# Nanobody mutations at the surface of a Pseudomonas DUF7693 protein

The binder covered a patch of strands and flanking loops on a DUF7693 domain-containing protein from Pseudomonas, where leucine and aromatic side chains lie among charged and polar ones. All structures and binding effects were computed; none was measured.

Target sequence (possibly a single domain): MTALLTARDVCQRLREAALGVLMFNRSETPADTGLVAVDIEGWRLLLDVEGGRLHHCEQCRCPDGREWHFNSRYGTDPVNLLSTWELAQIENLLKH

Starting nanobody (VHH): EVQLVESGGGLVQAGGSLRLSCVASGIGANLYSMAWYRQPPGNERDWVATIATGSVKYADSVKGRFTVSRDNAKNTLYLQMNSLEPEDTATYYCWDLLLEIWGQGTLVTVSS

The predicted pose of the binder on its target:
């Protein structure tokens, strides 16, 4: 029913948060899964974080209903498309 | 708006089984990243299990007794509970990890 987002769309949203162009809000999550919900100006992302390190993006949904989800078998992970600097910025945002 | 509705709770004797359902509805509803929690009477919600990207993790207290599955065609998440014990008595909730929404809960009472 809903059109799908691409890994590049998700990566671009993360880049804009890393640059400080868009507000990044970490939502409270139950403390037992390593998956952290975040909001980037209406885009909902579920991020796999362990020990302060961002490993992959599990799922994303934008306000218009388009979705993306991780496929570990052969999918492109938006997190792997980030530069080292961009990744570090997101990891810093996740600490707070 | 996405809504989650649990069902299947009831009274069961120790050693018995129940299957809980959580039905997701609303535009864009899906069950990719979901969890089950439970709240024993007078206590806080405790994590039971999480399902994401084809893998499932369980709390130690329920491993081997509880099984999570989902049927995406029906937008339904299941919790199969076997070998129930009185300490499993709780209100059980499903939780959407991405959207951070709770269901309304379904009560499970396990009598000795």
């Amino acid at each position: 029913m809903t059109a799908l987002l691409t890994a590049r769309d998700v990566c671009q949203r993360l880049r804009e948060a890393a640059l400080g162009v868009l507000m990044f809000n970490r939502s409270e999550t139950p403390a037992d899964t390593g998956l952290v919900a975040v909001d980037i100006e209406g885009w909902r992302l579920l991020l796999d974080v362990e020990g302060g390190r961002l490993h992959h993006c599990e799922q994303c949904r934008c306000p218009d209903g388009r979705e993306w989800h991780f496929n570990s078998r052969y999918g492109t992970d938006p997190v792997n498309l980030l530069s080292t600097w961009e990744l570090a910025q997101i990891e810093n945002l996740l600490k707070h | 708006e996405v809504q989650l509705v649990e069902s299947g709770g009831g009274l069961v004797q120790a050693g018995g089984s129940l299957r809980l359902s959580c039905v997701a509805s609303g535009i864009g509803a899906n069950l990719y990243s979901m969890a089950w929690y439970r709240q024993p009477p007078g206590n806080e919600r405790d994590w039971v299990a999480t399902i994401a990207t084809g893998s499932v993790k369980y709390a130690d207290s329920v491993k081997g007794r509880f099984t999570v599955s989902r049927d995406n065609a029906k937008n339904t998440l299941y919790l199969q509970m076997n070998s129930l014990e009185p300490e499993d008595t709780a209100t059980y909730y499903c939780w959407d990890l991405l959207l951070e929404i709770w269901g309304q809960g379904t009560l499970v009472t396990v009598s000795s």

Numbering is sequential along each chain and follows no antibody scheme. Mutated residues belong to the binder, and the partners they contact belong to the target. Each trial modified the incumbent, the best design so far, and was compared with it.

## p.Trp95Tyr and p.Leu98Gly

In CDR3, Trp95 rested against Pro30, while Leu98 contacted Arg44, Leu45, Leu46 and Gln59 and made a backbone hydrogen bond to Arg44. Predicted affinity was lower. Tyr95 had no stable partner and Gly98 only grazed the target, suggesting that the smaller residues left useful surface uncovered.

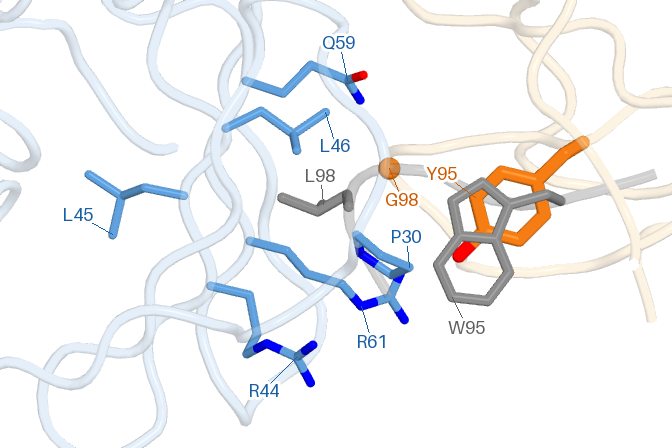
Close-up of p.Trp95Tyr and p.Leu98Gly near Pro30, Arg44 and Leu46, with old side chains gray, new ones orange and target residues blue. These views use one predicted model apiece and draw its polar contacts as dashes; the text counts only contacts that most of the models share.

## p.Ile27Val and p.Tyr32Asn

In CDR1, Ile27 brushed Arg61, and Tyr32 lay against Gln59 and His69. The pair was predicted to be harmless, without displacing the incumbent. Both replacements made only faint contact, so the tyrosine ring may have been dispensable.

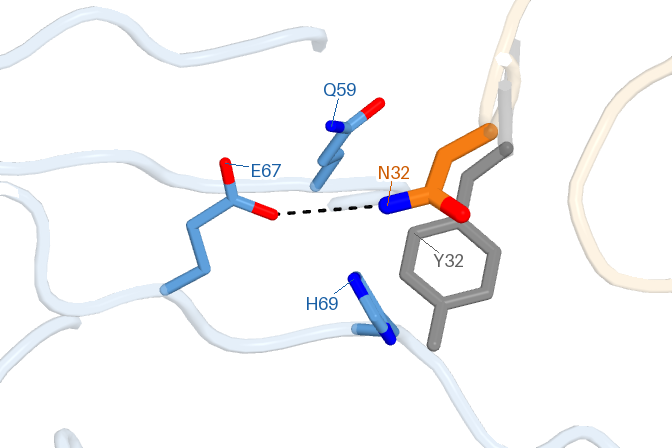
Mutation p.Tyr32Asn beside Gln59, Glu67 and His69.

## p.Asn30Ile, p.Leu98Tyr and p.Leu99Phe

Asn30 hydrogen-bonded to Gln59 and Glu67, Leu98 sat against Arg44 and Leu46, and Leu99 skimmed Arg44 and Arg61. A large predicted loss followed. The binder could not be placed reliably, leaving no contacts to explain the result.

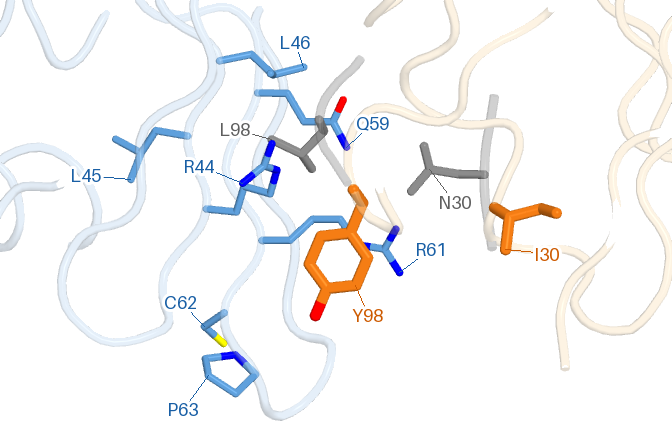
Mutations p.Asn30Ile and p.Leu98Tyr near Arg44, Gln59 and Arg61.

## p.Thr53Leu, p.Leu97Tyr and p.Leu98Phe

Thr53, in CDR2, hydrogen-bonded to Glu58 and touched Phe70; Leu97 met Leu35 and Leu46; Leu98 adjoined Arg44. The variant outperformed the starting design in silico and became the incumbent. Leu53 kept the backbone bond to Glu58 and reached His69, Tyr97 hydrogen-bonded to Asp32, and Phe98 extended to Cys60 and Arg61. Broader packing probably outweighed the hydrogen bonds lost by binder Asn30 and the Thr53 hydroxyl.

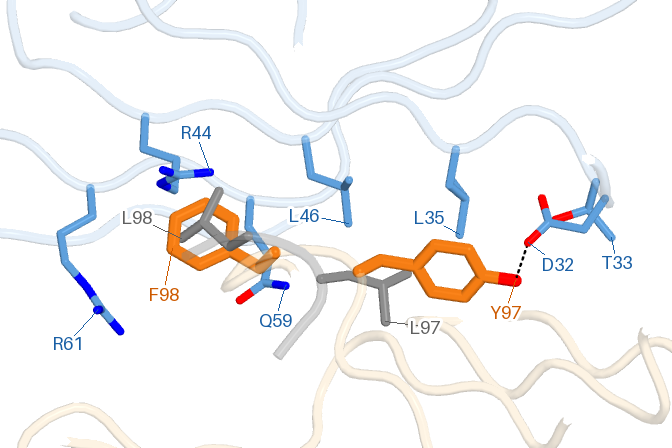
Mutations p.Leu97Tyr and p.Leu98Phe among Asp32, Leu35, Arg44 and Arg61.

## p.Gly28Trp and p.Lys57Met

The backbone of Gly28 hydrogen-bonded to Arg61, and Lys57 grazed Thr33. The result was expected to be a weaker binder. Trp28 leaned on Arg61 without that bond, and binder Ser33 lost its bond to Gln59. Replacing the flexible glycine may have disturbed CDR1.

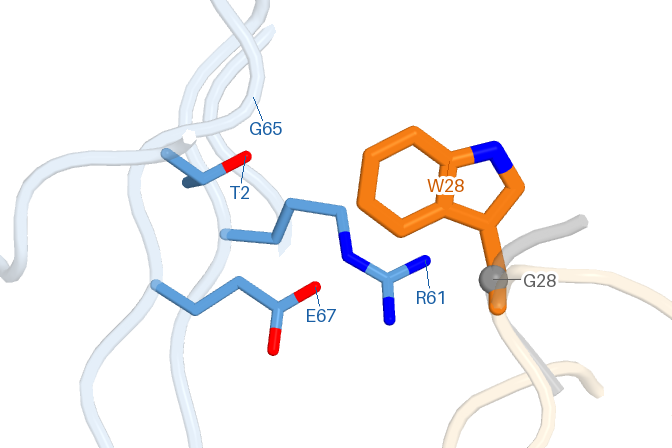
Mutation p.Gly28Trp near Arg61 and Glu67.

## p.Gly54Val and p.Glu100Leu

Gly54 had no lasting contact, whereas Glu100 touched Ala37, hydrogen-bonded to Ser27 and formed a salt bridge with Arg44. The pair gave a predicted gain and was carried forward. Val54 settled against His56 and Phe70, Leu100 retained only Ala37, and binder Asn30 and Ser33 gained bonds to Gln59 and Glu58, respectively. These additions apparently outweighed the salt bridge, an interaction often worth little when exposed to water.

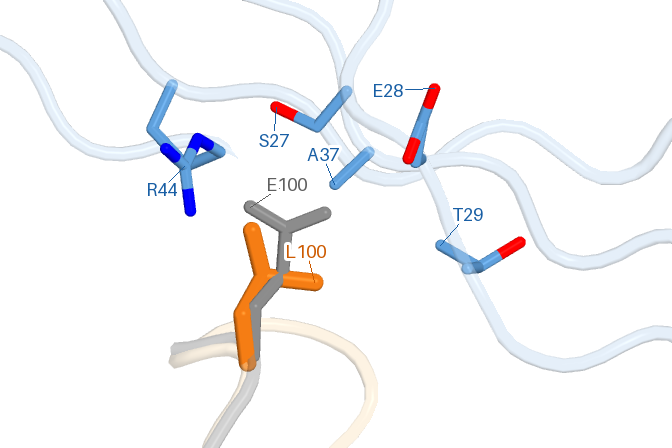
Mutation p.Glu100Leu near Ser27, Ala37 and Arg44.

## p.Tyr97Ile and p.Phe98Leu

Tyr97 covered Leu35 and Leu46, and Phe98 stretched from Arg44 to Arg61. Predicted affinity was much lower. Ile97 kept both leucine contacts, but Leu98 lost Cys60, Arg61 and the backbone bond to Arg44, making position 98 the likelier cause.

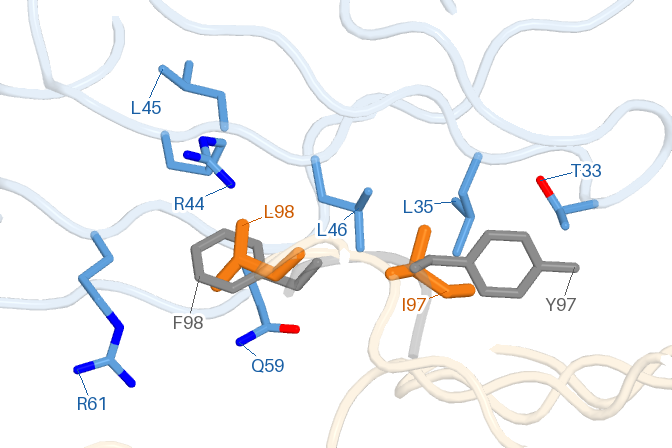
Mutations p.Tyr97Ile and p.Phe98Leu near Leu35, Arg44 and Leu46.

## p.Gly28Arg and p.Ser33Glu

Gly28 bonded to Arg61, and Ser33 to Glu58 and Gln59. These mutations were predicted to be very harmful. No dependable binding arrangement emerged, although each would have brought like charges together: Arg28 with Arg61, and Glu33 with Glu58.

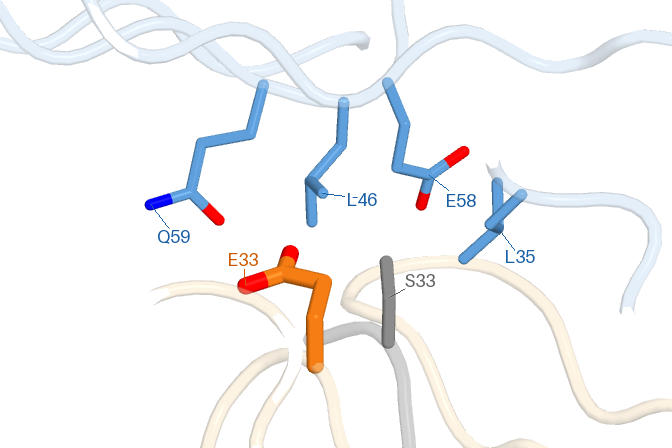
Mutation p.Ser33Glu beside Glu58 and Gln59.

## p.Ala52Thr and p.Tyr97Asp

Ala52 lightly touched Leu35 and Glu58, while Tyr97 rested on Leu35 and Leu46. Predicted affinity was essentially unchanged, and the incumbent stood. Asp97 still contacted both leucines and Thr52 pressed against Leu35. Either the ring was unnecessary or the threonine compensated for it.

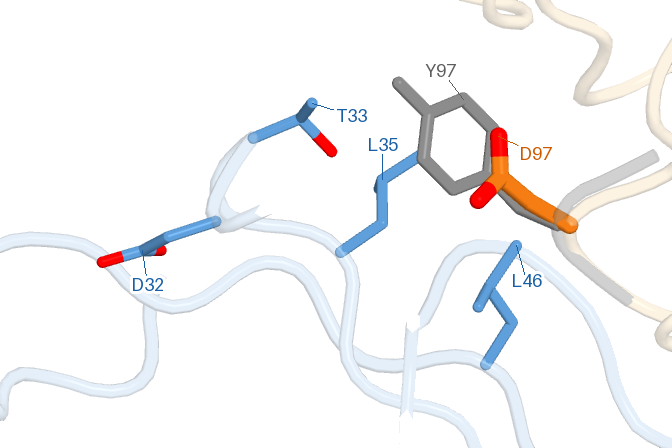
Mutation p.Tyr97Asp near Leu35 and Leu46.

## p.Gly28Ala, p.Ser33Ile and p.Tyr97Lys

Gly28 and Ser33 supplied hydrogen bonds to Arg61, Glu58 and Gln59, and Tyr97 lay over Leu35 and Leu46. The variant underperformed severely in silico. Its placement was too uncertain to interpret, though isoleucine lacks the hydroxyl that lets serine bond to polar neighbors.

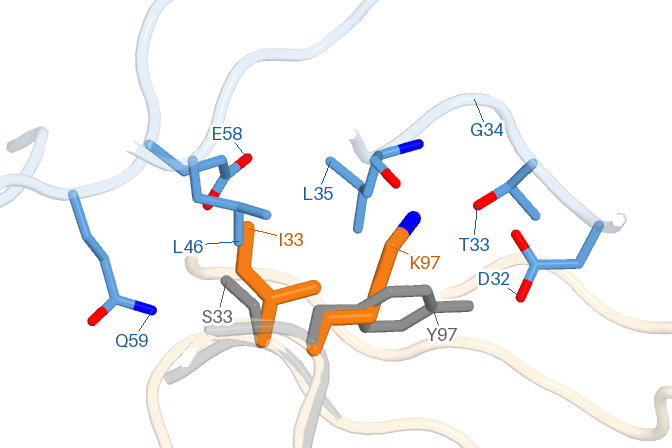
Mutations p.Ser33Ile and p.Tyr97Lys, superposed on the incumbent's pose, near Leu35, Glu58 and Gln59.

## p.Tyr32Lys and p.Phe98Tyr

Tyr32 contacted Gln59 and His69, and Phe98 spanned the strands between Arg44 and Arg61. The predicted loss was large. Lys32 formed a salt bridge with Glu67, but Tyr98 lost Leu45, Gln59 and Cys60, and several CDR1 hydrogen bonds disappeared. The added hydroxyl may have fitted poorly, although the lysine could also have shifted the binder.

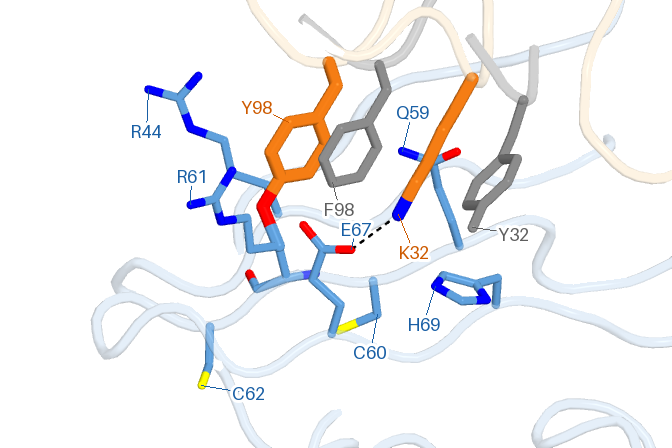
Mutations p.Tyr32Lys and p.Phe98Tyr near Arg44, Arg61, Glu67 and His69.

## p.Tyr97Lys and p.Phe98Asp

Together, Tyr97 and Phe98 covered Leu35, Leu45 and Leu46. A far weaker binder was expected after their replacement. The complex could not be modelled with confidence; burying charges against these leucines was plausibly costly, although Asp97 had been tolerated.

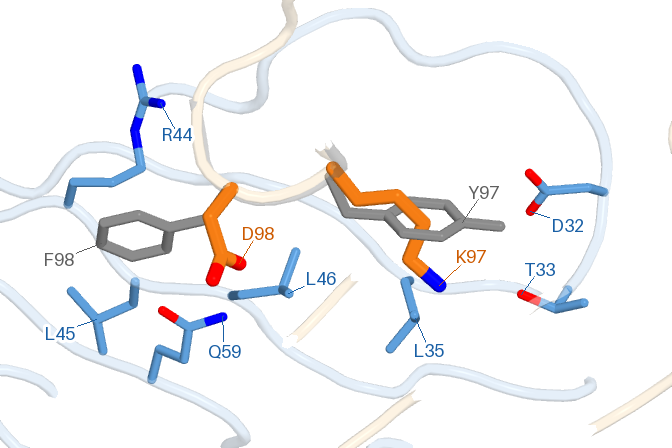
Mutations p.Tyr97Lys and p.Phe98Asp, overlaid on the incumbent's pose, near Leu35, Arg44 and Leu46.

## p.Leu53Phe and p.Leu99Tyr

Leu53 nestled against Glu58, His69 and Phe70, while Leu99 only skirted Arg44 and Arg61. Predicted affinity was markedly lower. Phe53 kept the same partners and Tyr99 stayed peripheral, so their own contacts did not explain the result. Elsewhere, binder Gly28 and Asn30 lost their hydrogen bonds, perhaps displaced by the extra bulk.

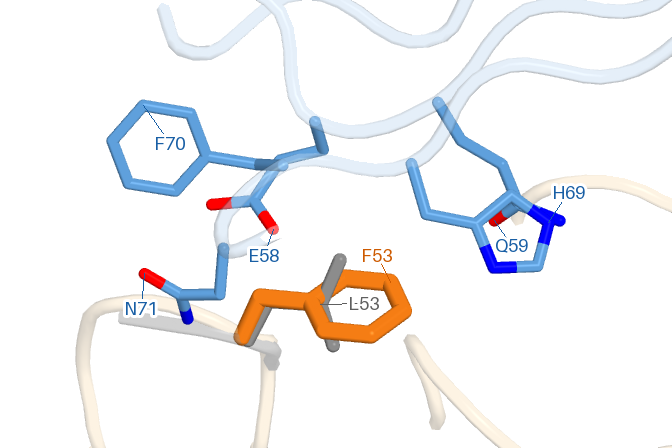
Mutation p.Leu53Phe beside Glu58, His69 and Phe70.

## p.Ala52Ser and p.Ser55Gly

Ala52 brushed Leu35 and Glu58, and Ser55 had no consistent partner. The pair was predicted to be helpful and entered the incumbent. Neither position gained contacts, but binder Ser33 now packed against Glu58 and Phe98 regained Leu46. An indirect effect through the shape of CDR2 was possible.

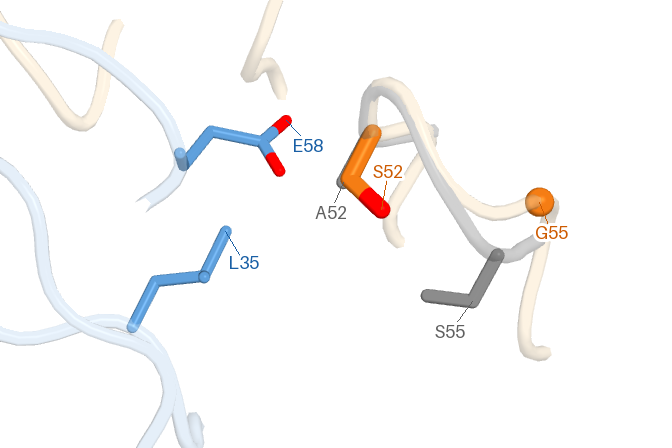
Mutations p.Ala52Ser and p.Ser55Gly with Leu35 and Glu58.

## p.Phe98Arg and p.Leu100Ile

Phe98 contacted Arg44 through Leu46 and Gln59 through Arg61, and Leu100 touched Ala37. This variant greatly underperformed in silico. Arg98 abandoned that site for a salt bridge with Glu67, and Ile100 lost contact. A pocket with leucines inside and arginines on its flanks probably disfavored a positive charge.

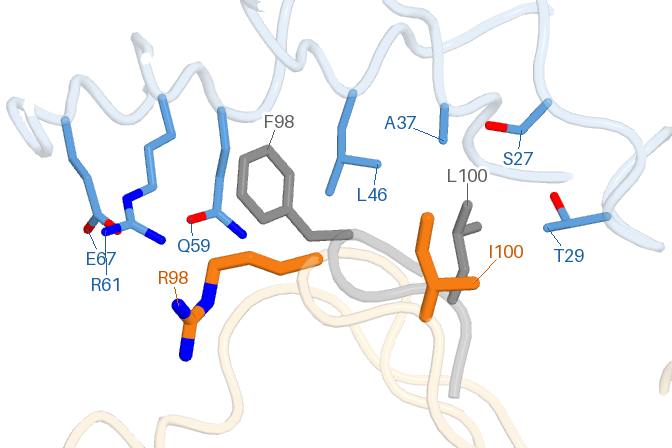
Mutations p.Phe98Arg and p.Leu100Ile near Ala37, Arg61 and Glu67.

## p.Asn30Met, p.Leu53Ile and p.Leu99Asp

Asn30 bonded to Gln59, Leu53 met Glu58, His69 and Phe70, and Leu99 grazed Arg44 and Arg61. The combination was predicted to be harmful. Met30 had no stable partner, and Ile53 lost His69. Asp99 formed a salt bridge with Arg61, but binder Gly28 lost its bond to that arginine, suggesting competition.

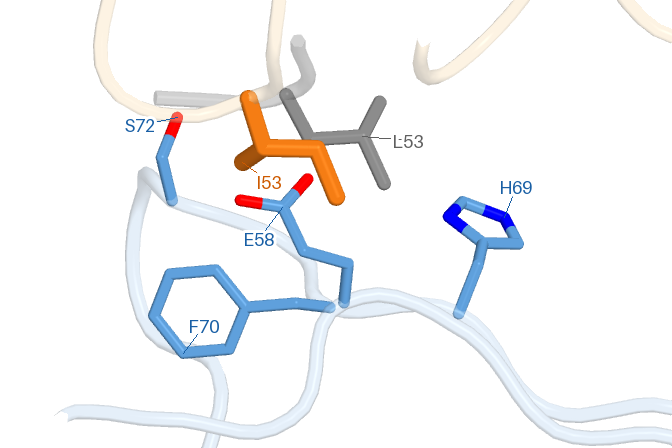
Mutation p.Leu53Ile near Glu58, His69 and Phe70.

## p.Leu53Asn and p.Leu99Glu

Leu53 again began against Glu58, His69 and Phe70, with Leu99 at the margin of Arg61. A predicted loss resulted. Asn53 added hydrogen bonds to Glu58, Phe70 and Ser72 but lost His69, and Glu99 paired with Arg61 as the Gly28 bond vanished. The new polar contacts may not have repaid the cost of shedding water.

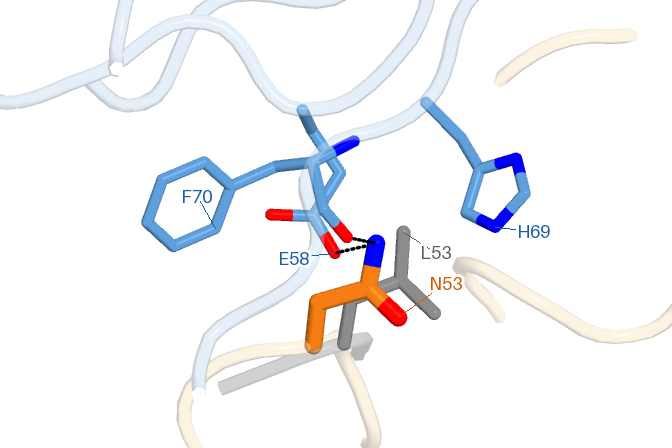
Mutation p.Leu53Asn beside Glu58, His69 and Phe70.

## p.Phe98Leu and p.Leu100Phe

Phe98 filled the site between Arg44 and Arg61, and Leu100 lay against Ala37. The variant was expected to be a much weaker binder. Phe100 additionally reached Ser27, but Leu98 lost Leu45, Leu46, Cys60 and Arg61, again suggesting that leucine underfilled this site.

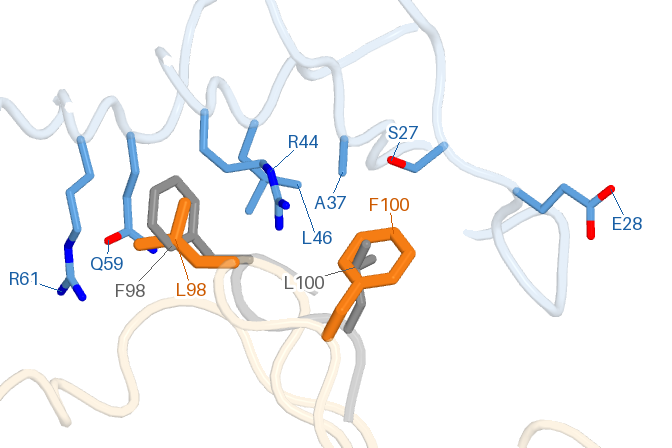
Mutations p.Phe98Leu and p.Leu100Phe near Ser27, Ala37, Arg44 and Leu46.

## The resulting design and the target's preferences

The best design carried p.Ala52Ser, p.Thr53Leu, p.Gly54Val, p.Ser55Gly, p.Leu97Tyr, p.Leu98Phe and p.Glu100Leu. It far outperformed the starting nanobody in silico, with a confidently modelled interface.

Final sequence: EVQLVESGGGLVQAGGSLRLSCVASGIGANLYSMAWYRQPPGNERDWVATISLVGVKYADSVKGRFTVSRDNAKNTLYLQMNSLEPEDTATYYCWDYFLLIWGQGTLVTVSS

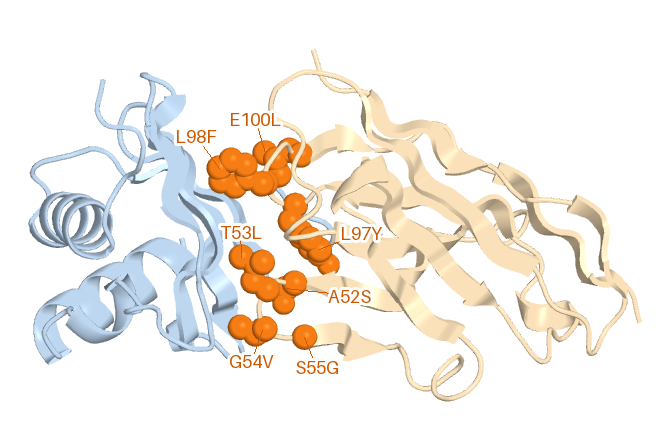
The final complex, with the target pale blue, the binder pale orange and side chains differing from the start as orange spheres.

No mutation was tested alone, so individual preferences remained inferences. The predictions most consistently favored binder Phe98, spread across target Arg44, Leu45, Leu46, Gln59, Cys60 and Arg61. They also favored aliphatic Leu53 and Val54 against target His56, His69 and Phe70, Leu100 against Ala37, and retention of Trp95 against Pro30. Binder position 97 covered target Leu35 and Leu46 but did not clearly require a ring.

At the polar part of the site, the predictions favored small CDR1 residues, Gly28, Asn30 and Ser33, hydrogen-bonding to target Glu58, Gln59 and Arg61. They disfavored variants that replaced these residues, exchanged Phe98 for a smaller, hydroxylated or charged side chain, or put an aromatic or acidic residue at position 99. New salt bridges never accompanied a predicted gain; the favored designs extended nonpolar packing while preserving most of the CDR1 hydrogen bonds.